Biochemist: Which surface of hypoxanthine phosphoribosyltransferase does this 65-residue minibinder cover?

The target is: MPSPMEDIEEILITEEQLKAKVKELGEMITRDYEGKDLVLIGVLKGAIMFMSDLSRAIDLPLSIDFMAVSSYGSSTKSSGIVKIIKDHDIDIEGKDVLIVEDIIDSGLTLAYLRETLLGRKPRSLKICTILDKPERREADVKVDYCGFKIPDKFVVGYGLDYAEKYRNLPFIGVLKPELYK

The starting binder is: MSPEERERKLRAVIDKFIEEVRGYGLTDEDVEDLIPLAGFLTRRRGLEFTPEVRDEVERRLRALQ

Structural biologist: It covers a strand, nearby loops and a helix. The binder's first helix and the following loop lie over target Y72 and I81, while its second helix stretches from target Y72 and K83 to A111, Y112 and E115. Every structure and binding effect we discuss is computed rather than measured. Each round mutates the best binder so far, which we call the template.

Biochemist: Do E20A and Y24H together weaken or strengthen the binder's grip?

Structural biologist: They weaken the predicted grip. In the template, E20 makes backbone hydrogen bonds with target S74 and S75 and rests against I81, while binder Y24 covers target Y72 and G73. The variant has no reliable placement. Smaller side chains may give up useful packing, but I can't separate the two mutations.

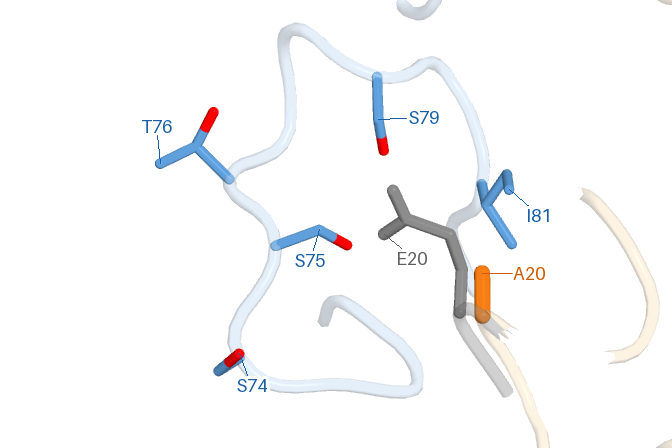
E20A is shown with the old side chain in gray, the new one in orange, and target residues including S74, S75 and I81 in blue. The close-ups each come from a single predicted structure, whose polar contacts are dashed; the discussion ignores those that don't recur across predictions.

Biochemist: How does F40M alter recognition of the target?

Structural biologist: Predicted recognition worsens sharply. The F40 ring lies against A111, Y112 and E115 on the target helix, and with methionine the binder's position becomes uncertain. Methionine is hydrophobic too, so the ring's shape and rigidity probably matter.

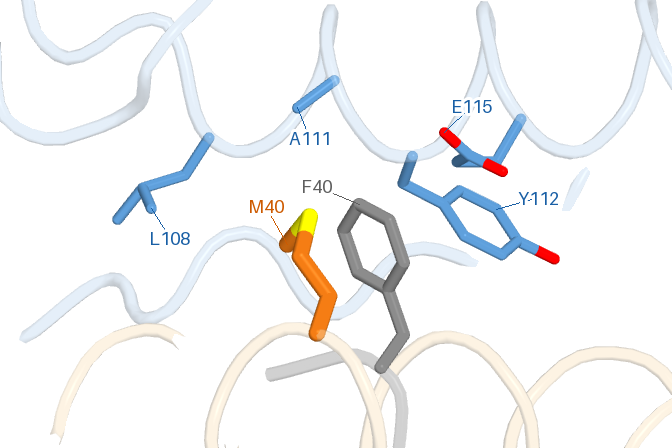
F40M is shown beside target L108, A111, Y112 and E115.

Biochemist: Is D30M a help, a hindrance, or neither?

Structural biologist: A hindrance to predicted binding. D30, on the second helix, touches target Y72 and forms a salt bridge with target K83. Methionine cannot pair with that positive charge, which may be why no convincing complex emerges.

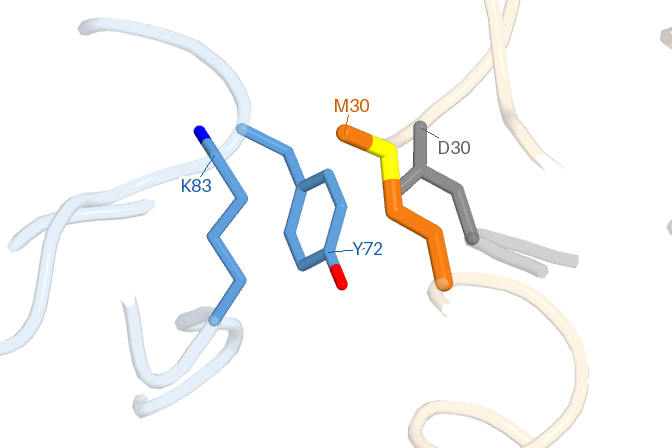
D30M is shown with target Y72 and K83.

Biochemist: Does D30M combined with F40Y loosen or tighten the grip?

Structural biologist: It greatly loosens the modelled grip, leaving no dependable arrangement. Besides removing the charge facing target K83, it adds a hydroxyl to the ring that meets the target helix. That polar group may be hard to accommodate, though F40Y isn't tested alone.

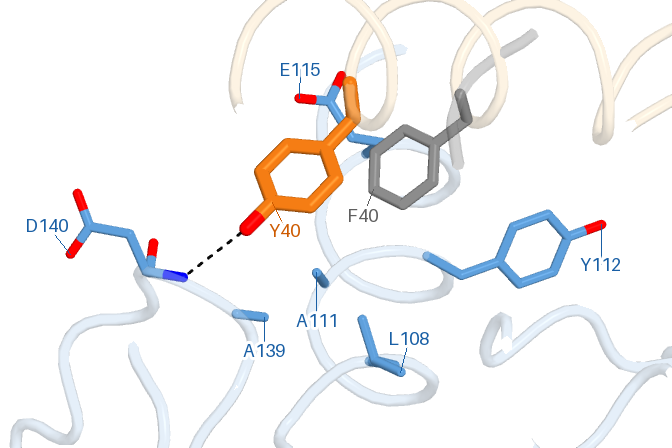
F40Y is shown among target residues including A111, Y112 and E115.

Biochemist: What do L37A and L41A do to recognition?

Structural biologist: Computed recognition is essentially unchanged, and the template stays. A37 still meets target I81 and Y112, as the leucine does, while position 41 loses only glancing contacts. Elsewhere, binder F40 gains target I81, and binder E20 trades target S75 and I81 for a hydrogen bond to S78. Such shifts may offset the lost bulk.

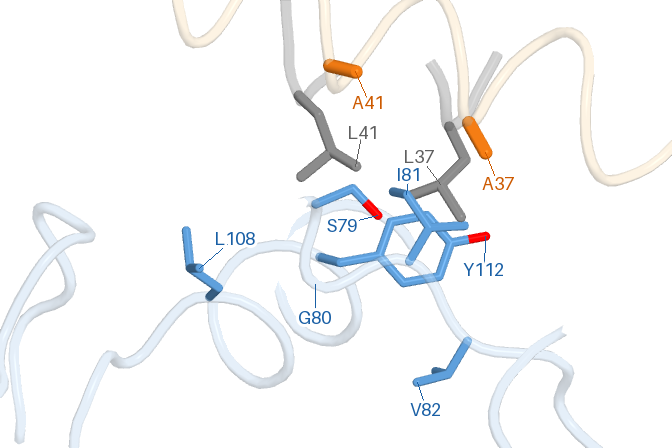
L37A and L41A are shown near target I81, L108 and Y112.

Biochemist: What is your verdict on D30M with L34M?

Structural biologist: A large predicted hindrance. Both original side chains lean on target Y72, and the variant cannot be placed with confidence. A more flexible neighbour for that ring may compound the loss of the salt bridge.

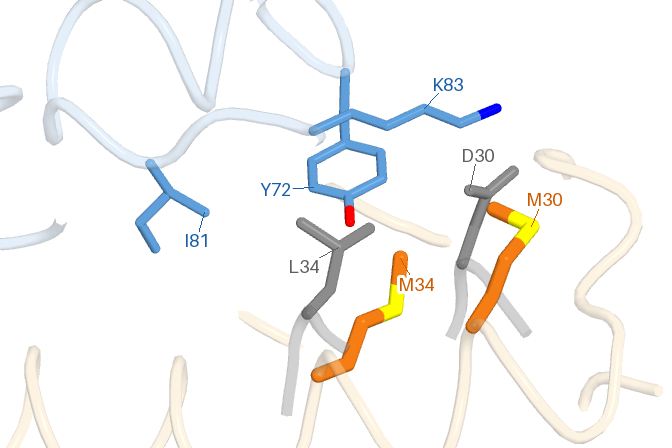
D30M and L34M are shown with target Y72, I81 and K83.

Biochemist: Does L37W weaken or strengthen the grip?

Structural biologist: It strengthens the predicted grip, and this becomes the template. Tryptophan keeps leucine's contacts with target I81 and Y112, reaches V82, and hydrogen-bonds to the V82 backbone. Its broad ring and NH donor seem well suited to a hydrophobic patch beside a strand. Binder R43 also gains a salt bridge with target E115, although binder E20 loses its backbone bonds to target S74 and S75.

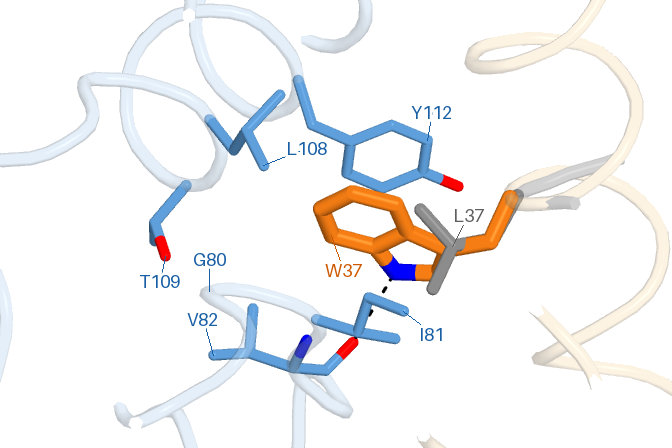
L37W is shown among target residues including I81, V82 and Y112.

Biochemist: How do Y24H and P36Q affect recognition?

Structural biologist: Predicted recognition improves, and both are carried forward. With W37 present, neither tyrosine nor histidine at loop position 24 holds a steady contact, and either residue at 36 only grazes target Y112. Binder D33 gains a hydrogen bond to target Y72. Replacing proline may steady the second helix, but the contacts don't reveal which mutation matters.

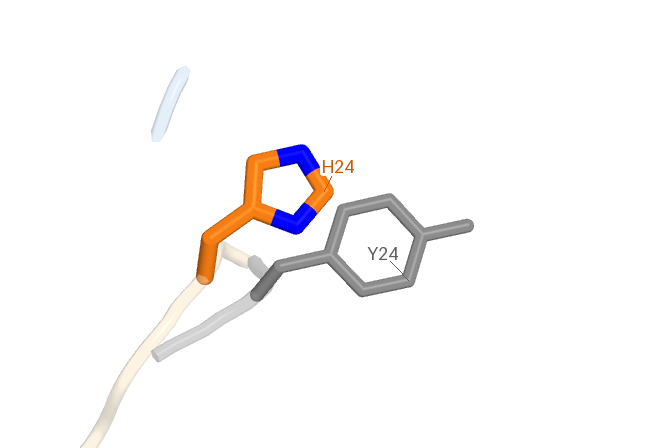
Y24H is shown with no target residue close enough to draw.

Biochemist: Do V21L, D33I and L34V help or hinder?

Structural biologist: They severely hinder modelled binding. All three original residues touch target Y72, with D33 supplying a hydrogen bond and V21 also reaching target I81. The variant finds no trustworthy fit. Removing that polar partner while reshaping the packing around the ring is a plausible cause.

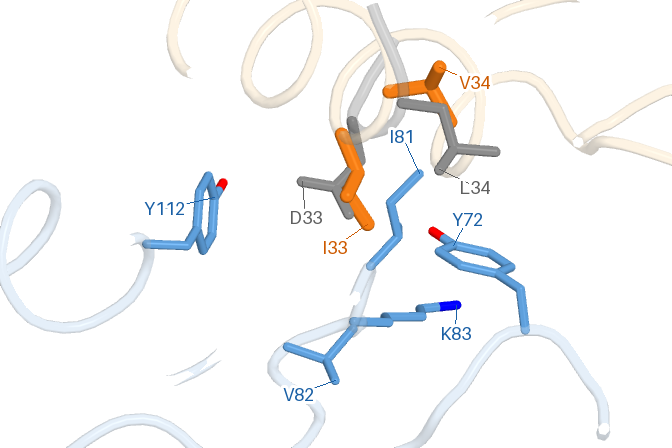
D33I and L34V are shown near target Y72, I81 and K83.

Biochemist: What happens to the grip with R11Q and W37Q?

Structural biologist: It is predicted to weaken greatly, with no clear binding position. Binder R11 has no lasting target contact, so suspicion falls on losing W37, though the pair doesn't prove it. Glutamine can donate a hydrogen bond but lacks the broad face that lies against target I81, V82 and Y112.

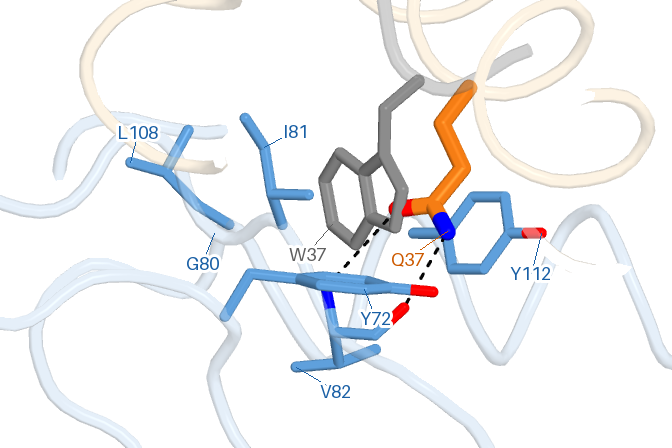
W37Q is shown among target residues including I81, V82 and Y112.

Biochemist: Does A63E alter recognition?

Structural biologist: Predicted recognition is about the same, so the template keeps alanine. Position 63 is on the third helix, where neither side chain engages the target.

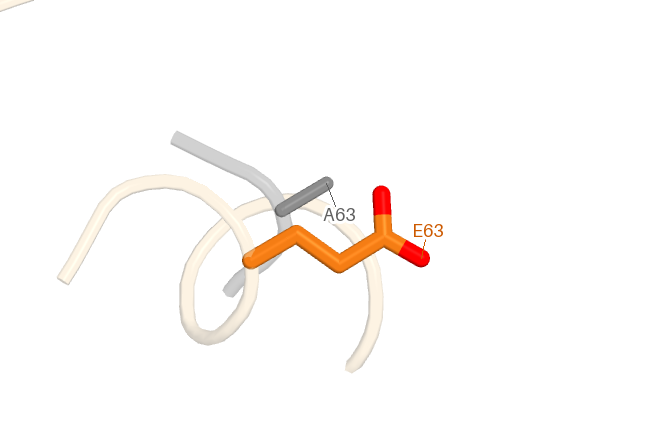
A63E is shown with no target residue within drawing range.

Biochemist: How do you judge L26R with D33Q?

Structural biologist: Neither help nor hindrance in the prediction, so they aren't kept. Q33 leaves target Y72 for K83 and I84, hydrogen-bonding to the I84 backbone. Binder positions 21, 26 and 30 also lose their packing against target Y72, while binder H24 picks it up. The gains and losses may cancel.

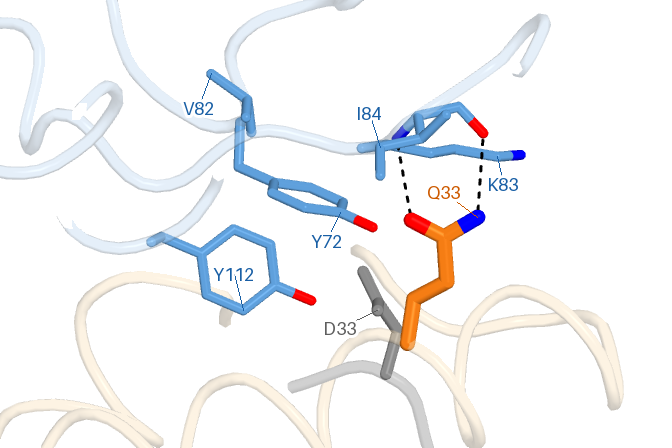
D33Q is shown near target Y72, K83 and I84.

Biochemist: Is the grip weaker or stronger with E20L, L34V and R44E?

Structural biologist: Much weaker, as computed, and the binder's placement is unreliable. In the template, E20 meets target S79, L34 meets target Y72, and R44 skims target A111, A139 and D140. Glutamate at 44 could be repelled by that acidic loop, and valine may be too short at 34, but no single cause is isolated.

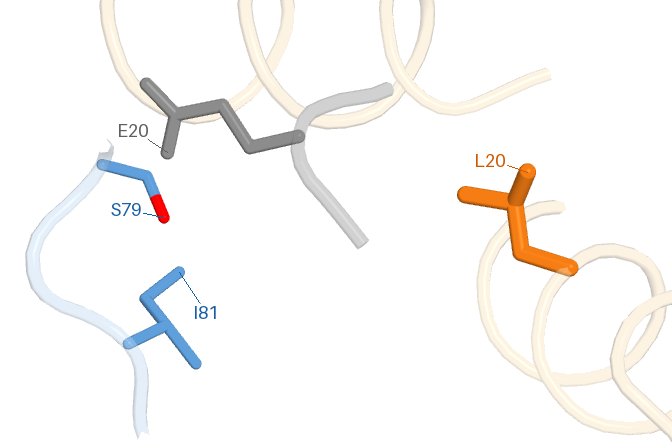
E20L is shown by target S79 and I81, with the variant laid onto the earlier design's pose.

Biochemist: How does recognition respond to F17W and R44N?

Structural biologist: It worsens greatly in the prediction. W17, on the first helix, still meets target I81, and N44, like the arginine, only brushes the target loop around A139. Binder V21 loses target I81 and binder F40 loses target E115, although binder H24 gains target Y72. The larger ring may displace its neighbours, but these contacts don't fully explain so large a drop.

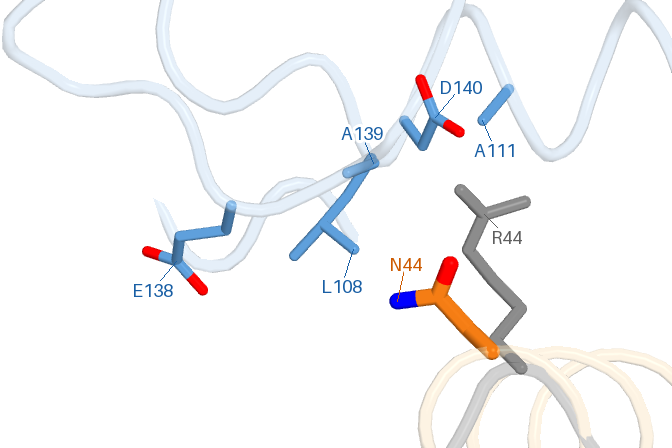
R44N is shown with target L108, A111, E138, A139 and D140.

Biochemist: Are T27S, E32A and D33Q a help, a hindrance, or neither?

Structural biologist: A help to predicted binding, and all three enter the template. Positions 27 and 32 make no steady contact before or after. Q33, longer than aspartate, again exchanges target Y72 for K83 and the I84 backbone. This time binder D30 gains a hydrogen bond to target Y72, and binder F40 and R44 settle against target L108. Reaching the strand while still holding Y72 may be the advantage, but D33Q can't take sole credit.

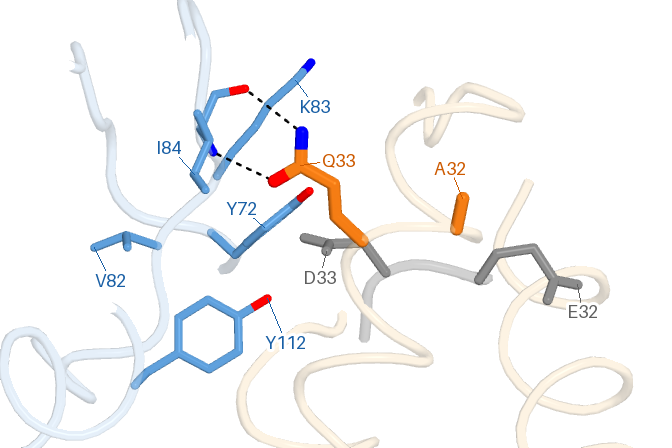
D33Q and E32A are shown near target Y72, K83 and I84.

Biochemist: Do E20K, L34V and R44N tighten or loosen the grip?

Structural biologist: They loosen the predicted grip a great deal. K20 only grazes target S79 and I81, V34 loses target Y72, and N44 keeps just a trace of arginine's packing against target L108 and A139. Binder W37 also loses its hydrogen bond to target V82. The shorter side chains at 34 and 44 may leave the second helix poorly seated.

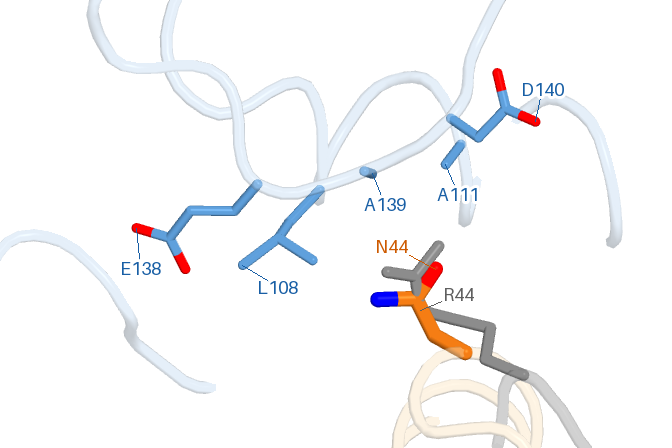
R44N is shown among target residues including L108, E138 and A139.

Biochemist: How do L26I and L41M change recognition?

Structural biologist: Modelled recognition is far worse. Loop position 26 skims target Y72 either way, while M41 only brushes target L108, where leucine sits firmly. Leucine's branched shape may fit better, although the contact changes are small for such a loss.

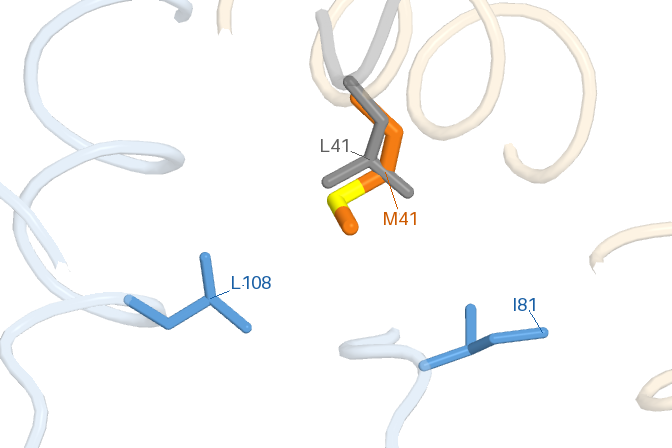
L41M is shown with target I81 and L108.

Biochemist: And your verdict on L41V?

Structural biologist: A major hindrance to predicted binding, with no well-defined complex. Valine is shorter and less suited to helices, so it may miss target L108 or unsettle the second helix. Alanine here is tolerated alongside L37A in the earlier round, so the preference for leucine probably depends on its surroundings, perhaps W37.

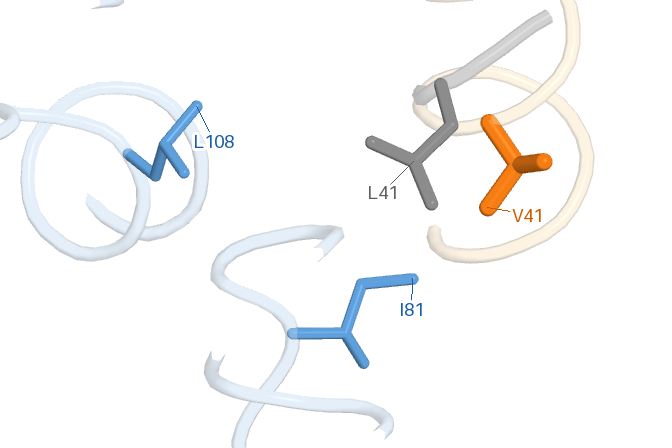
L41V is shown with target I81 and L108.

Biochemist: Which design comes out best overall?

Structural biologist: The template carrying Y24H, T27S, E32A, D33Q, P36Q and L37W. Its predicted binding is far better than the starting binder's, and its interface is modelled with confidence.

Its sequence is: MSPEERERKLRAVIDKFIEEVRGHGLSDEDVAQLIQWAGFLTRRRGLEFTPEVRDEVERRLRALQ

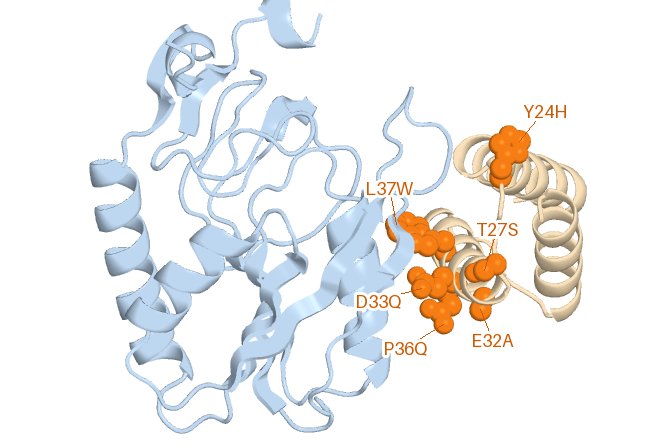
The whole final complex is shown with the target in pale blue, the binder in pale orange, and side chains that differ from the start as orange spheres.

Biochemist: So what does this target want from a binder?

Structural biologist: The predictions favor two aromatic anchors on the second helix, each supported by a single mutation. Tryptophan at 37 lies against target I81, L108 and Y112 and bonds to the V82 backbone, while phenylalanine at 40 covers the target helix. Beside them, leucine at 41 suits target L108.

Around that core, they favor aspartate at 30 for target K83 and Y72. With less certainty, since the mutations come in groups, they favor glutamine at 33 for the target I84 backbone, leucine at 34 for target Y72, and a long arginine at 44. Binder F17, E20 and V21 cover target I81, and binder R43 pairs with target E115.

They argue against methionine at 30 or 40 and valine at 41. Every combination containing L34V, or replacing W37 or R44, also fares poorly. Even swapping one hydrophobic side chain for another can be costly, so the predictions favor matching shape and reach while keeping the polar partners of the target strand.